# Side-chain replacements in a nanobody against a Leifsonia antitoxin-like protein

The target was a Leifsonia protein containing an antitoxin Xre/MbcA/ParS-like toxin-binding domain. The sequence used may represent only one domain of that protein.

Target sequence: MAPRGKDKEVIWLAQCLLDGIGASLLSRLAGTESPLGAYVWPEWGDPGPDAAEAARVRVAYDVWKMLAPRRGDDWVVEWLMTPNPVVGRRPADAIAADDFAGVLQAAQFVRDGDALDDPDEDEEYEEEL

The binder was a nanobody (VHH) of 118 residues.

Starting sequence: QVQLVESGGGLVQPGGSLRLSCVDSRSDFSDSTANWYRQAPGKERELVAALFVRGDTVYADSVKGRFTISRDNAKNTVYLQMRDLKPEDTAVYYCNLRERGSPEYGPWGQGTQVTVSS

Co-folded model of the target and the binder:
Amino acid sequence: MAPRGKDKEVIWLAQCLLDGIGASLLSRLAGTESPLGAYVWPEWGDPGPDAAEAARVRVAYDVWKMLAPRRGDDWVVEWLMTPNPVVGRRPADAIAADDFAGVLQAAQFVRDGDALDDPDEDEEYEEEL
Amino acid sequence: QVQLVESGGGLVQPGGSLRLSCVDSRSDFSDSTANWYRQAPGKERELVAALFVRGDTVYADSVKGRFTISRDNAKNTVYLQMRDLKPEDTAVYYCNLRERGSPEYGPWGQGTQVTVSS
């Protein structure tokens, strides 16, 4: 695994998720045994996320970024913790199991529905991210 | 530029209590993660406690059960209530606030000294 500090993007994504979805949920979906590690990876001597943890954080961030701007953080937290028929289980648990495709598809369905509710006048100034 | 002012430090005996305050005198932070760090002489700065935007808290193992982080949004103030203080808690304590959506923390302030000695 890359040394701590070399993948600062993933650590930053995790810190954004701490703000958005909270520490307990982030720890759950990342699959970390140390909630402290998931919360403050670089500051307490934690070796940082391994490749599997990094992938889970990236997917969770993509989902959060996809849904939270229109739905709000509380809604996204509830969505991640609610069994979802497209996913077959809680999206948070699917992410923790490295089962990403259904989660991303389910999130896409929500975003596509949101776009239909607010179609052309919200050709927003969305910048490529 | 954000300026943070820490206060409330001092000299106390082991077993004593102090409450630290952190005020942002230059802006109104309503949606930020609050952190308390400390740095003992010759050691690296370490995170002591964090209060996240959604209300979760995290504490270093060495202070769990003795320290409590809290905030008063009406006063733009973050607190660290320290109880049952021990000599190993001696350090300069720093507050740091990260605004939602910001990738970085602002500059460190001067901190407030806590000295626990008989």
């Amino acid at each position: 695994m890359a040394p701590r500090g070399k993948d600062k993007e993933v650590i930053w994504l995790a810190q954004c998720l701490l703000d958005g979805i909270g520490a307990s949920l982030l720890s759950r979906l990342a699959g970390t045994e140390s909630p402290l590690g998931a919360y403050v990876w670089p500051e307490w001597g934690d070796p940082g996320p391994d490749a599997a943890e990094a992938a889970r954080v990236r997917v969770a961030y993509d989902v959060w970024k996809m849904l939270a701007p229109r739905r709000g953080d509380d809604w996204v937290v509830e969505w991640l913790m609610t069994p979802n028929p497209v996913v077959g289980r809680r999206p948070a648990d699917a992410i923790a199991a490295d089962d990403f495709a259904g989660v991303l598809q389910a999130a896409q369905f929500v975003r596509d529905g949101d776009a239909l509710d607010d179609p052309d006048e919200d050709e927003e100034y969305e910048e490529e991210l | 530029q954000v300026q943070l002012v820490e206060s409330g430090g001092g000299l106390v005996q082991p077993g004593g209590s102090l409450r630290l305050s952190c005020v942002d005198s230059r802006s109104d932070f309503s949606d930020s993660t609050a952190n308390w760090y400390r740095q003992a002489p010759g050691k690296e700065r370490e995170l002591v406690a964090a209060l996240f935007v959604r209300g979760d808290t995290v504490y270093a193992d060495s202070v769990k059960g003795r320290f409590t982080i809290s905030r008063d949004n009406a006063k733009n103030t973050v607190y660290l209530q320290m109880r049952d203080l021990k000599p190993e808690d001696t350090a300069v304590y720093y507050c740091n606030l990260r605004e939602r959506g910001s990738p970085e923390y602002g500059p460190w302030g001067q901190g407030t000294q806590v000295t626990v000695s008989s």

The site comprised a helical stretch of the target from Lys8 to Ile21, the adjoining Gly22, Ala23 and Ser24, a mostly loop region from Pro35 to Trp44, and helical residues around Asp73 and Asp74. Numbering is sequential along each chain and follows no antibody convention.

All structures and outcomes came from computed models and their interface scores, not from experiment. Each variant was made from, and compared with, the best design so far, called the working design.

## 1. R54I

Arg54, in the binder's CDR2, lay against target Asp19, Gly20 and Ile21, hydrogen-bonded to the Gly20 backbone and formed a salt bridge with Asp74. With isoleucine in its place, the variant scored below the working design and was dropped.

No reliable pose emerged. Isoleucine is short, branched and nonpolar, so it probably could replace neither the reach nor the polar bonds of arginine.

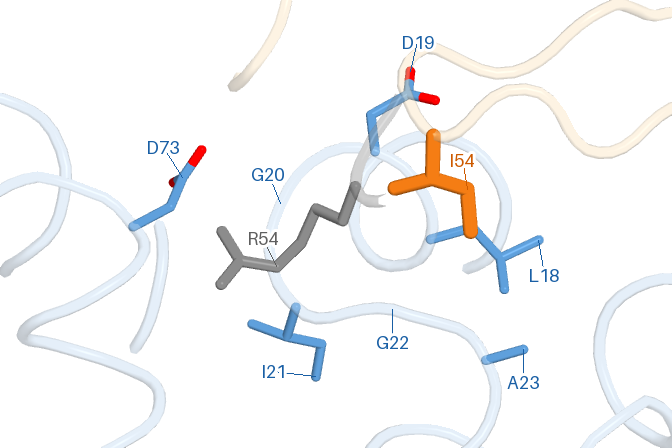
R54I is shown near target Asp19, Gly20 and Ile21, with the old side chain gray, the new one orange and target residues blue. These views use one predicted model apiece and draw its polar contacts as dashes; only those that persist from model to model count as bonds in the text.

## 2. R54E/D56E

Here Arg54 became glutamate, as did CDR2 Asp56, which had rested on target Ala23 and hydrogen-bonded to its backbone. The predicted effect was negative, and the pair was discarded.

The binding geometry was uncertain. A negative charge at position 54 would be expected to repel target Asp74, but the longer side chain at position 56 may also have mattered.

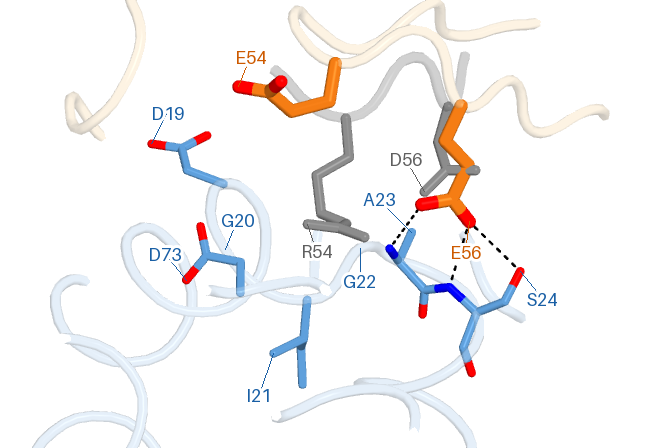
R54E/D56E is shown beside target Gly20, Ile21, Ala23 and Ser24.

## 3. R54F

Phenylalanine was substituted for Arg54, the partner of target Gly20 and Asp74. The calculation disfavored this replacement, and arginine stayed.

The model could not place the variant with confidence. A phenyl ring offers packing surface but no charge or hydrogen-bond donor, which suggested that bulk alone was insufficient.

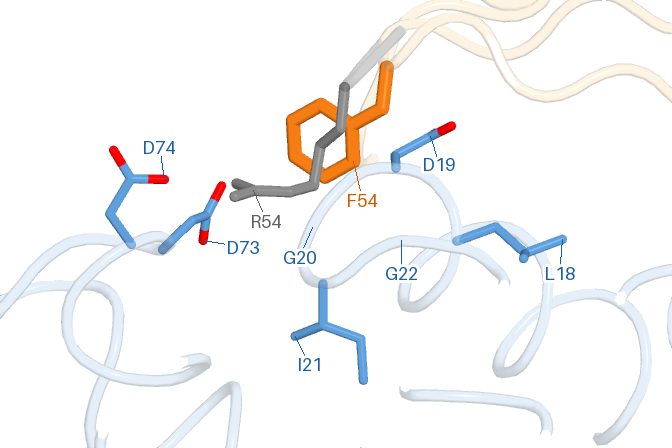
R54F is shown with target Asp19, Gly20, Ile21 and Asp74.

## 4. D28S/V58I

Binder Asp28, in CDR1, had no lasting contact with the target, while Val58, in CDR2, leaned on target Trp44. Changing them to serine and isoleucine was predicted to be harmless, with about the same score, and the working design was kept.

No dependable pose was obtained. The tie was plausible for one replacement outside the contacts and another adding only a methylene group, although opposing effects could have canceled.

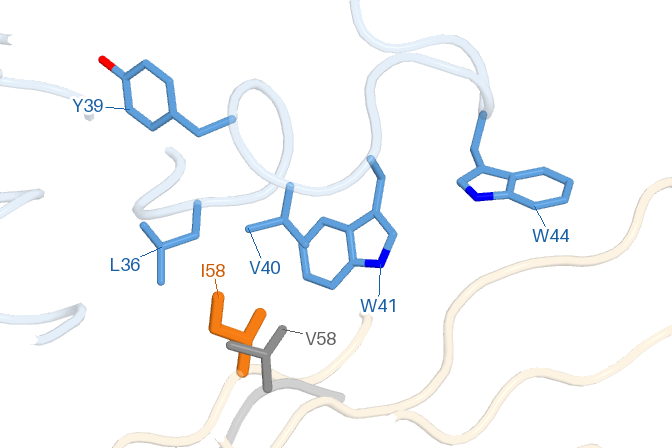
V58I is shown near target Val40, Trp41 and Trp44.

## 5. F52R

Binder Phe52, in CDR2, packed against target Leu18. The arginine variant was inferior by the score and was set aside.

Its contacts could not be assigned reliably. The likely cost was exchanging a hydrophobic ring for a flexible, charged side chain beside a leucine, which cannot compensate for a buried charge.

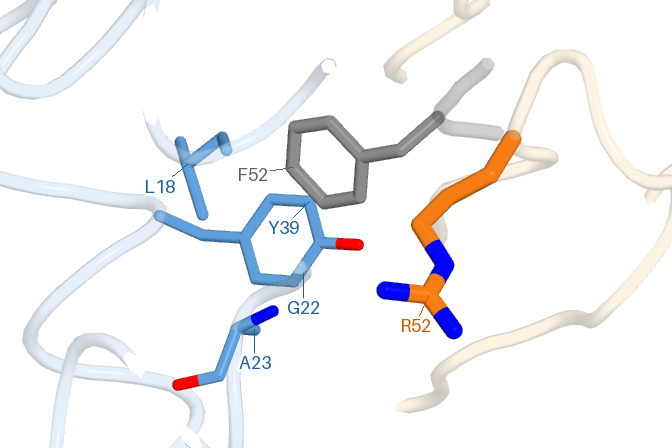
F52R is shown next to target Leu18, Gly22 and Ala23.

## 6. R54W

Tryptophan took the place of binder Arg54 over target Asp19, Gly20 and Ile21. The replacement was predicted to be harmful and was not retained.

The pose remained unresolved. Tryptophan can donate a hydrogen bond, but like isoleucine, glutamate and phenylalanine it lacks a positive charge. Loss of the salt bridge to target Asp74 was a plausible common cause.

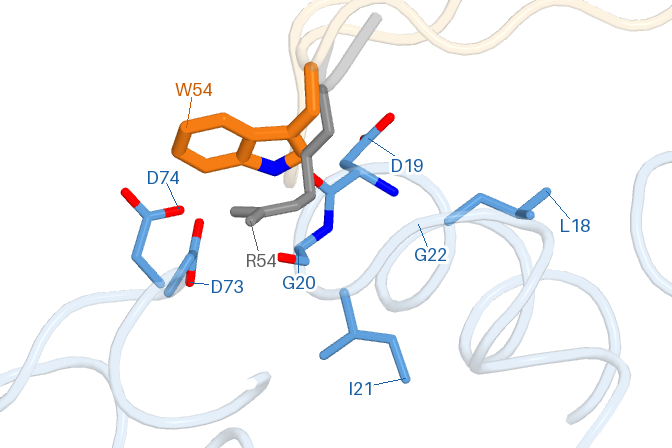
R54W, laid onto the earlier design's pose, is shown with target Gly20, Ile21 and Asp74.

## 7. S102F/P103Y

In CDR3, Ser102 made no consistent target contact and Pro103 sat against target Trp12. They became phenylalanine and tyrosine. This variant scored above the working design and replaced it.

Tyr103 packed on both Trp12 and Gln15 of the target, whereas Phe102 found no steady partner. The broader ring at position 103 may have covered the helix better, but this comparison could not divide the credit between the replacements.

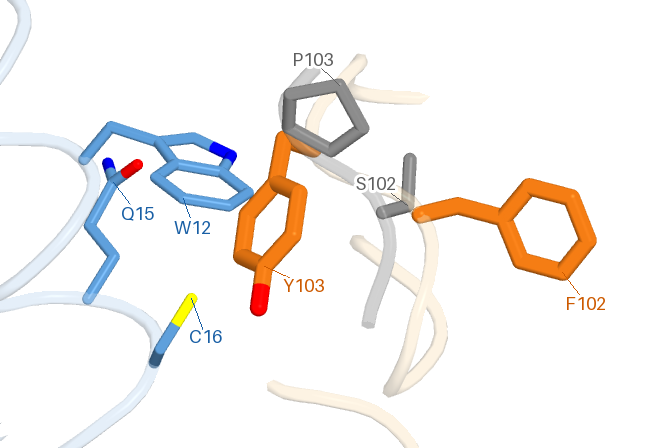
S102F/P103Y is shown against target Trp12, Gln15 and Cys16.

## 8. R98N/Y103V

CDR3 Arg98, salt-bridged to target Asp19, was changed to asparagine, and Tyr103, lying on target Trp12 and Gln15, to valine. The predicted effect was strongly negative, so both original residues stayed.

No trustworthy pose was found. The variant gave up a charge pair and an aromatic surface together, and either loss could have been responsible.

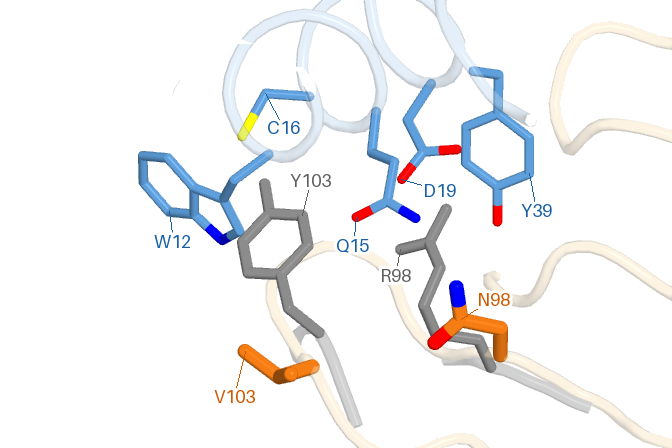
R98N/Y103V, overlaid on the earlier design's pose, is shown near target Trp12, Gln15 and Asp19.

## 9. R98M

Methionine alone replaced Arg98, the binder's salt-bridge partner for target Asp19. The variant scored far below the working design and was rejected.

Its placement was uncertain, but this replacement isolated position 98. Methionine keeps much of arginine's length and flexibility. Since it and asparagine are both neutral, the charge facing Asp19 was probably what mattered.

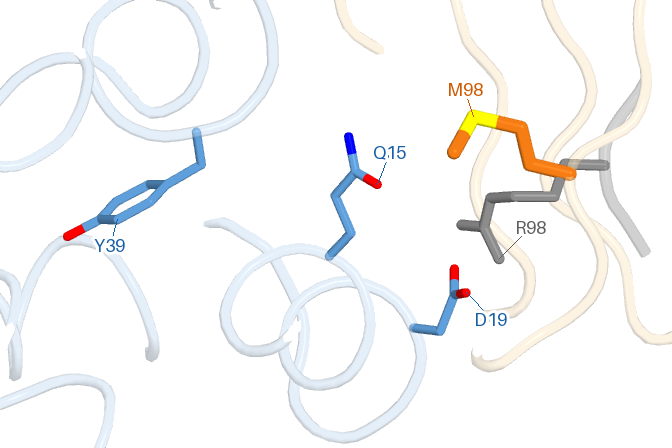
R98M is shown with target Gln15, Asp19 and Tyr39.

## 10. R100S/Y103E

CDR3 Arg100 hydrogen-bonded to the backbone of target Asp19 and paired with Asp73, while Tyr103 covered target Trp12 and Gln15. Their replacement by serine and glutamate was disfavored by the calculation and went no further.

The model gave no firm pose. Serine was presumably too short to keep arginine's interactions, and glutamate a poor match for a tryptophan face, but the effects were not separable.

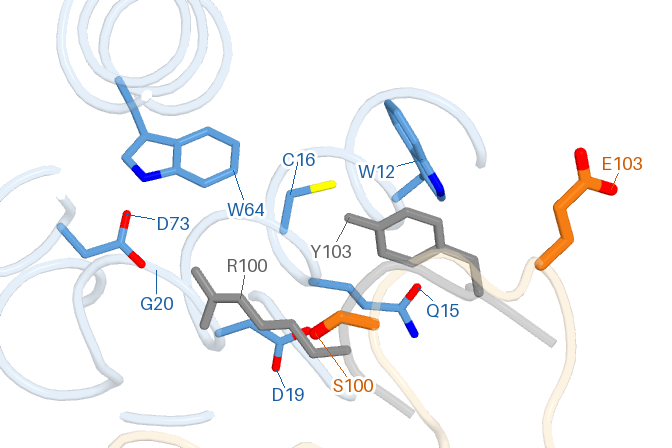
R100S/Y103E, placed on the earlier design's pose, is shown near target Trp12, Gln15, Asp19 and Asp73.

## 11. R100M

Binder Arg100, which linked target Asp19 and Asp73, was exchanged for methionine. By the score the variant was greatly inferior, and arginine was kept.

No new contacts could be established. Like serine, methionine lacks the guanidinium group that suits this acidic surface. The contacts did not explain why this single replacement cost more than the preceding pair.

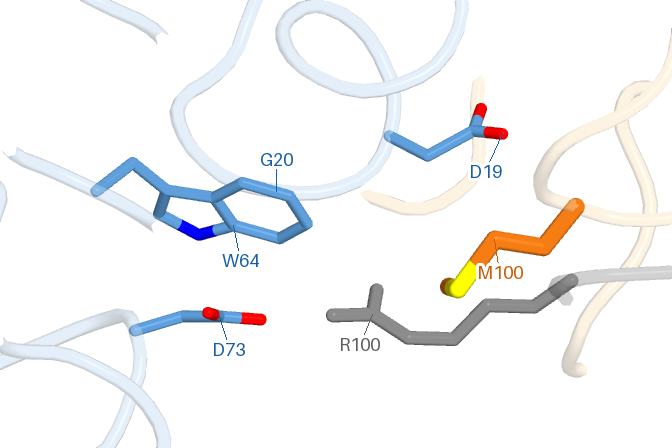
R100M is shown beside target Asp19, Gly20 and Asp73.

## 12. T33N

CDR1 Thr33 had hydrogen-bonded to target Asp19 in the starting model but only grazed it in the working design. Asparagine was predicted to be helpful and was carried forward.

Asn33 formed a hydrogen bond to Asp19. Its amide extends farther than threonine's hydroxyl, which probably brought a donor within better reach.

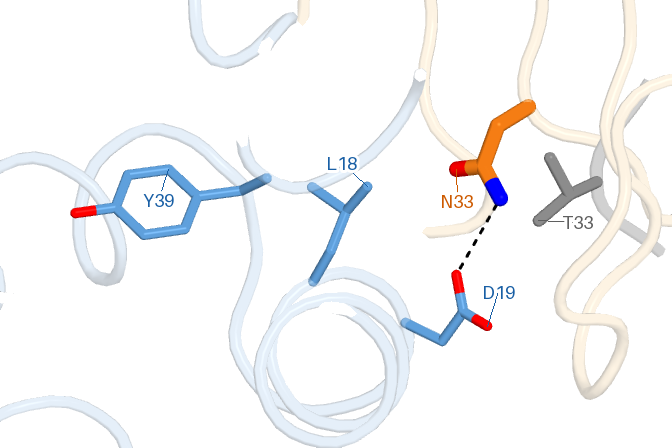
T33N is shown near target Leu18, Asp19 and Tyr39.

## 13. Y103P

Binder Tyr103 now packed against target Lys8, Ile11 and Trp12, with a backbone hydrogen bond to Gln15. It was returned to proline while Phe102 remained. The calculation strongly disfavored this reversion, and tyrosine was retained.

The pose was poorly defined. Proline offers less surface and has no backbone NH to donate. This single replacement supported a contribution from Tyr103 itself, consistent with the valine and glutamate variants, but left the value of Phe102 unknown.

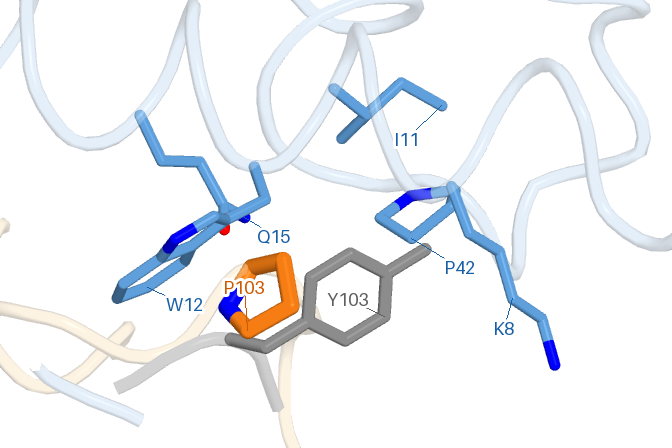
Y103P, superimposed on the earlier design's pose, is shown with target Lys8, Ile11, Trp12 and Gln15.

## 14. N33F

Binder Asn33, hydrogen-bonded to target Asp19, became phenylalanine. The replacement was predicted to be very harmful and was discarded.

No convincing pose resulted. A large nonpolar ring would remove the hydrogen bond and might crowd the carboxylate. Together with threonine and asparagine, it pointed to a preference for a compact donor with adequate reach.

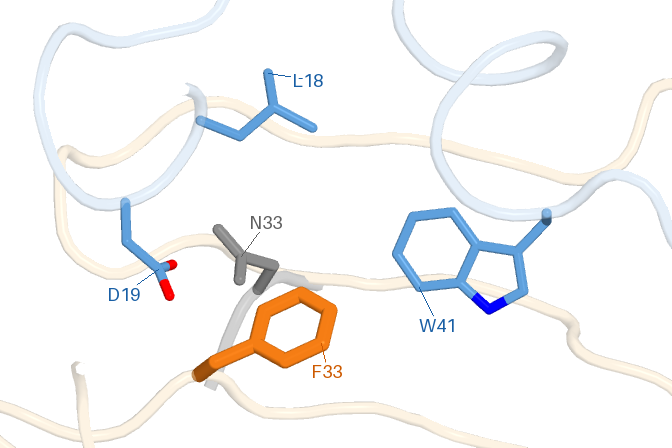
N33F is shown next to target Leu18, Asp19 and Trp41.

## 15. V53I

CDR2 Val53, which rested on target Asp19, was lengthened to isoleucine. The predicted effect was positive, and the variant became the working design.

Ile53 packed on the same residue, while binder Gly101 lost a backbone hydrogen bond to it. The extra carbon may have filled space better, but the contacts alone did not account for the gain.

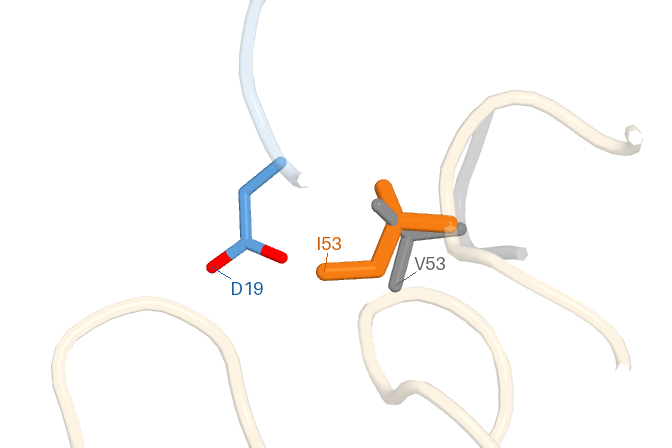
V53I is shown against target Asp19.

## 16. R54F/F102V

Binder Arg54 now lay along target Ile21 and Gly22, still bonded to the Gly20 backbone and Asp74, while Phe102 only brushed target Trp12 and Gln15. With phenylalanine at 54 and valine at 102, the variant scored far below the working design, which was kept.

Its pose could not be trusted. R54F had already been disfavored alone, making it a likely contributor, although F102V could have added to the loss.

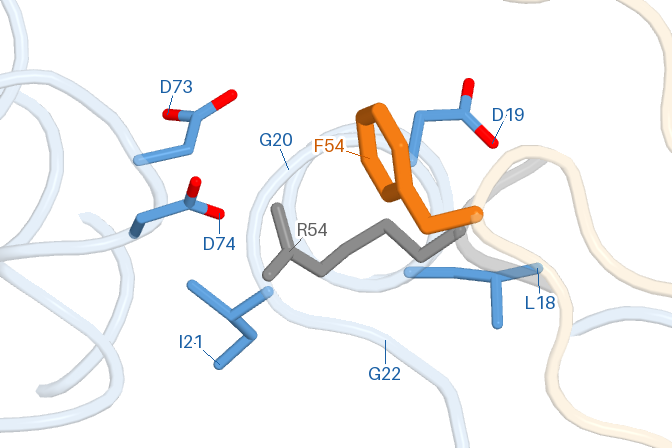
R54F, with the variant laid onto the earlier design's pose, is shown near target Gly20, Ile21, Gly22 and Asp74.

## The resulting design

The best design was variant 15, carrying T33N/V53I/S102F/P103Y. It scored far above the starting nanobody, and its predicted interface was moderately confident.

Final sequence: QVQLVESGGGLVQPGGSLRLSCVDSRSDFSDSNANWYRQAPGKERELVAALFIRGDTVYADSVKGRFTISRDNAKNTVYLQMRDLKPEDTAVYYCNLRERGFYEYGPWGQGTQVTVSS

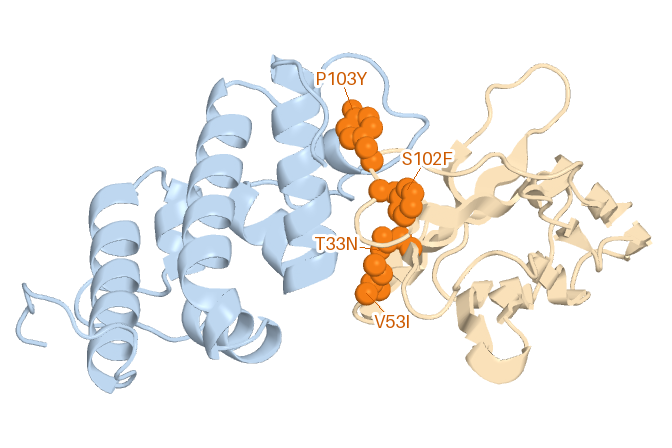
The whole final complex is shown with the target pale blue, the binder pale orange and side chains that differ from the start as orange spheres.

## What the target wanted from a binder

The predictions favored a binder organized around target Asp19. In the final model, binder Arg98 supplied a salt bridge, Asn33 a hydrogen bond and Ile53 nonpolar packing, while Arg100 bonded to its backbone, although the Arg100 salt bridge to target Asp73 was no longer seen. Binder Arg54 joined the target's Gly20 backbone to Asp74.

Aromatic side chains were favored on the neighboring surfaces: binder Tyr103 against target Lys8, Ile11 and Trp12, and Phe52 against target Leu18, Ala23 and Trp41. Other modelled contacts, including binder Asn35, Leu47 and Ala50 with target Trp41 and Arg45 with target Glu43, were never tested by replacement.

The calculations argued against giving up arginine at binder positions 54, 98 or 100, putting a bulky ring at 33, introducing a positive charge at 52, or losing the tyrosine at 103.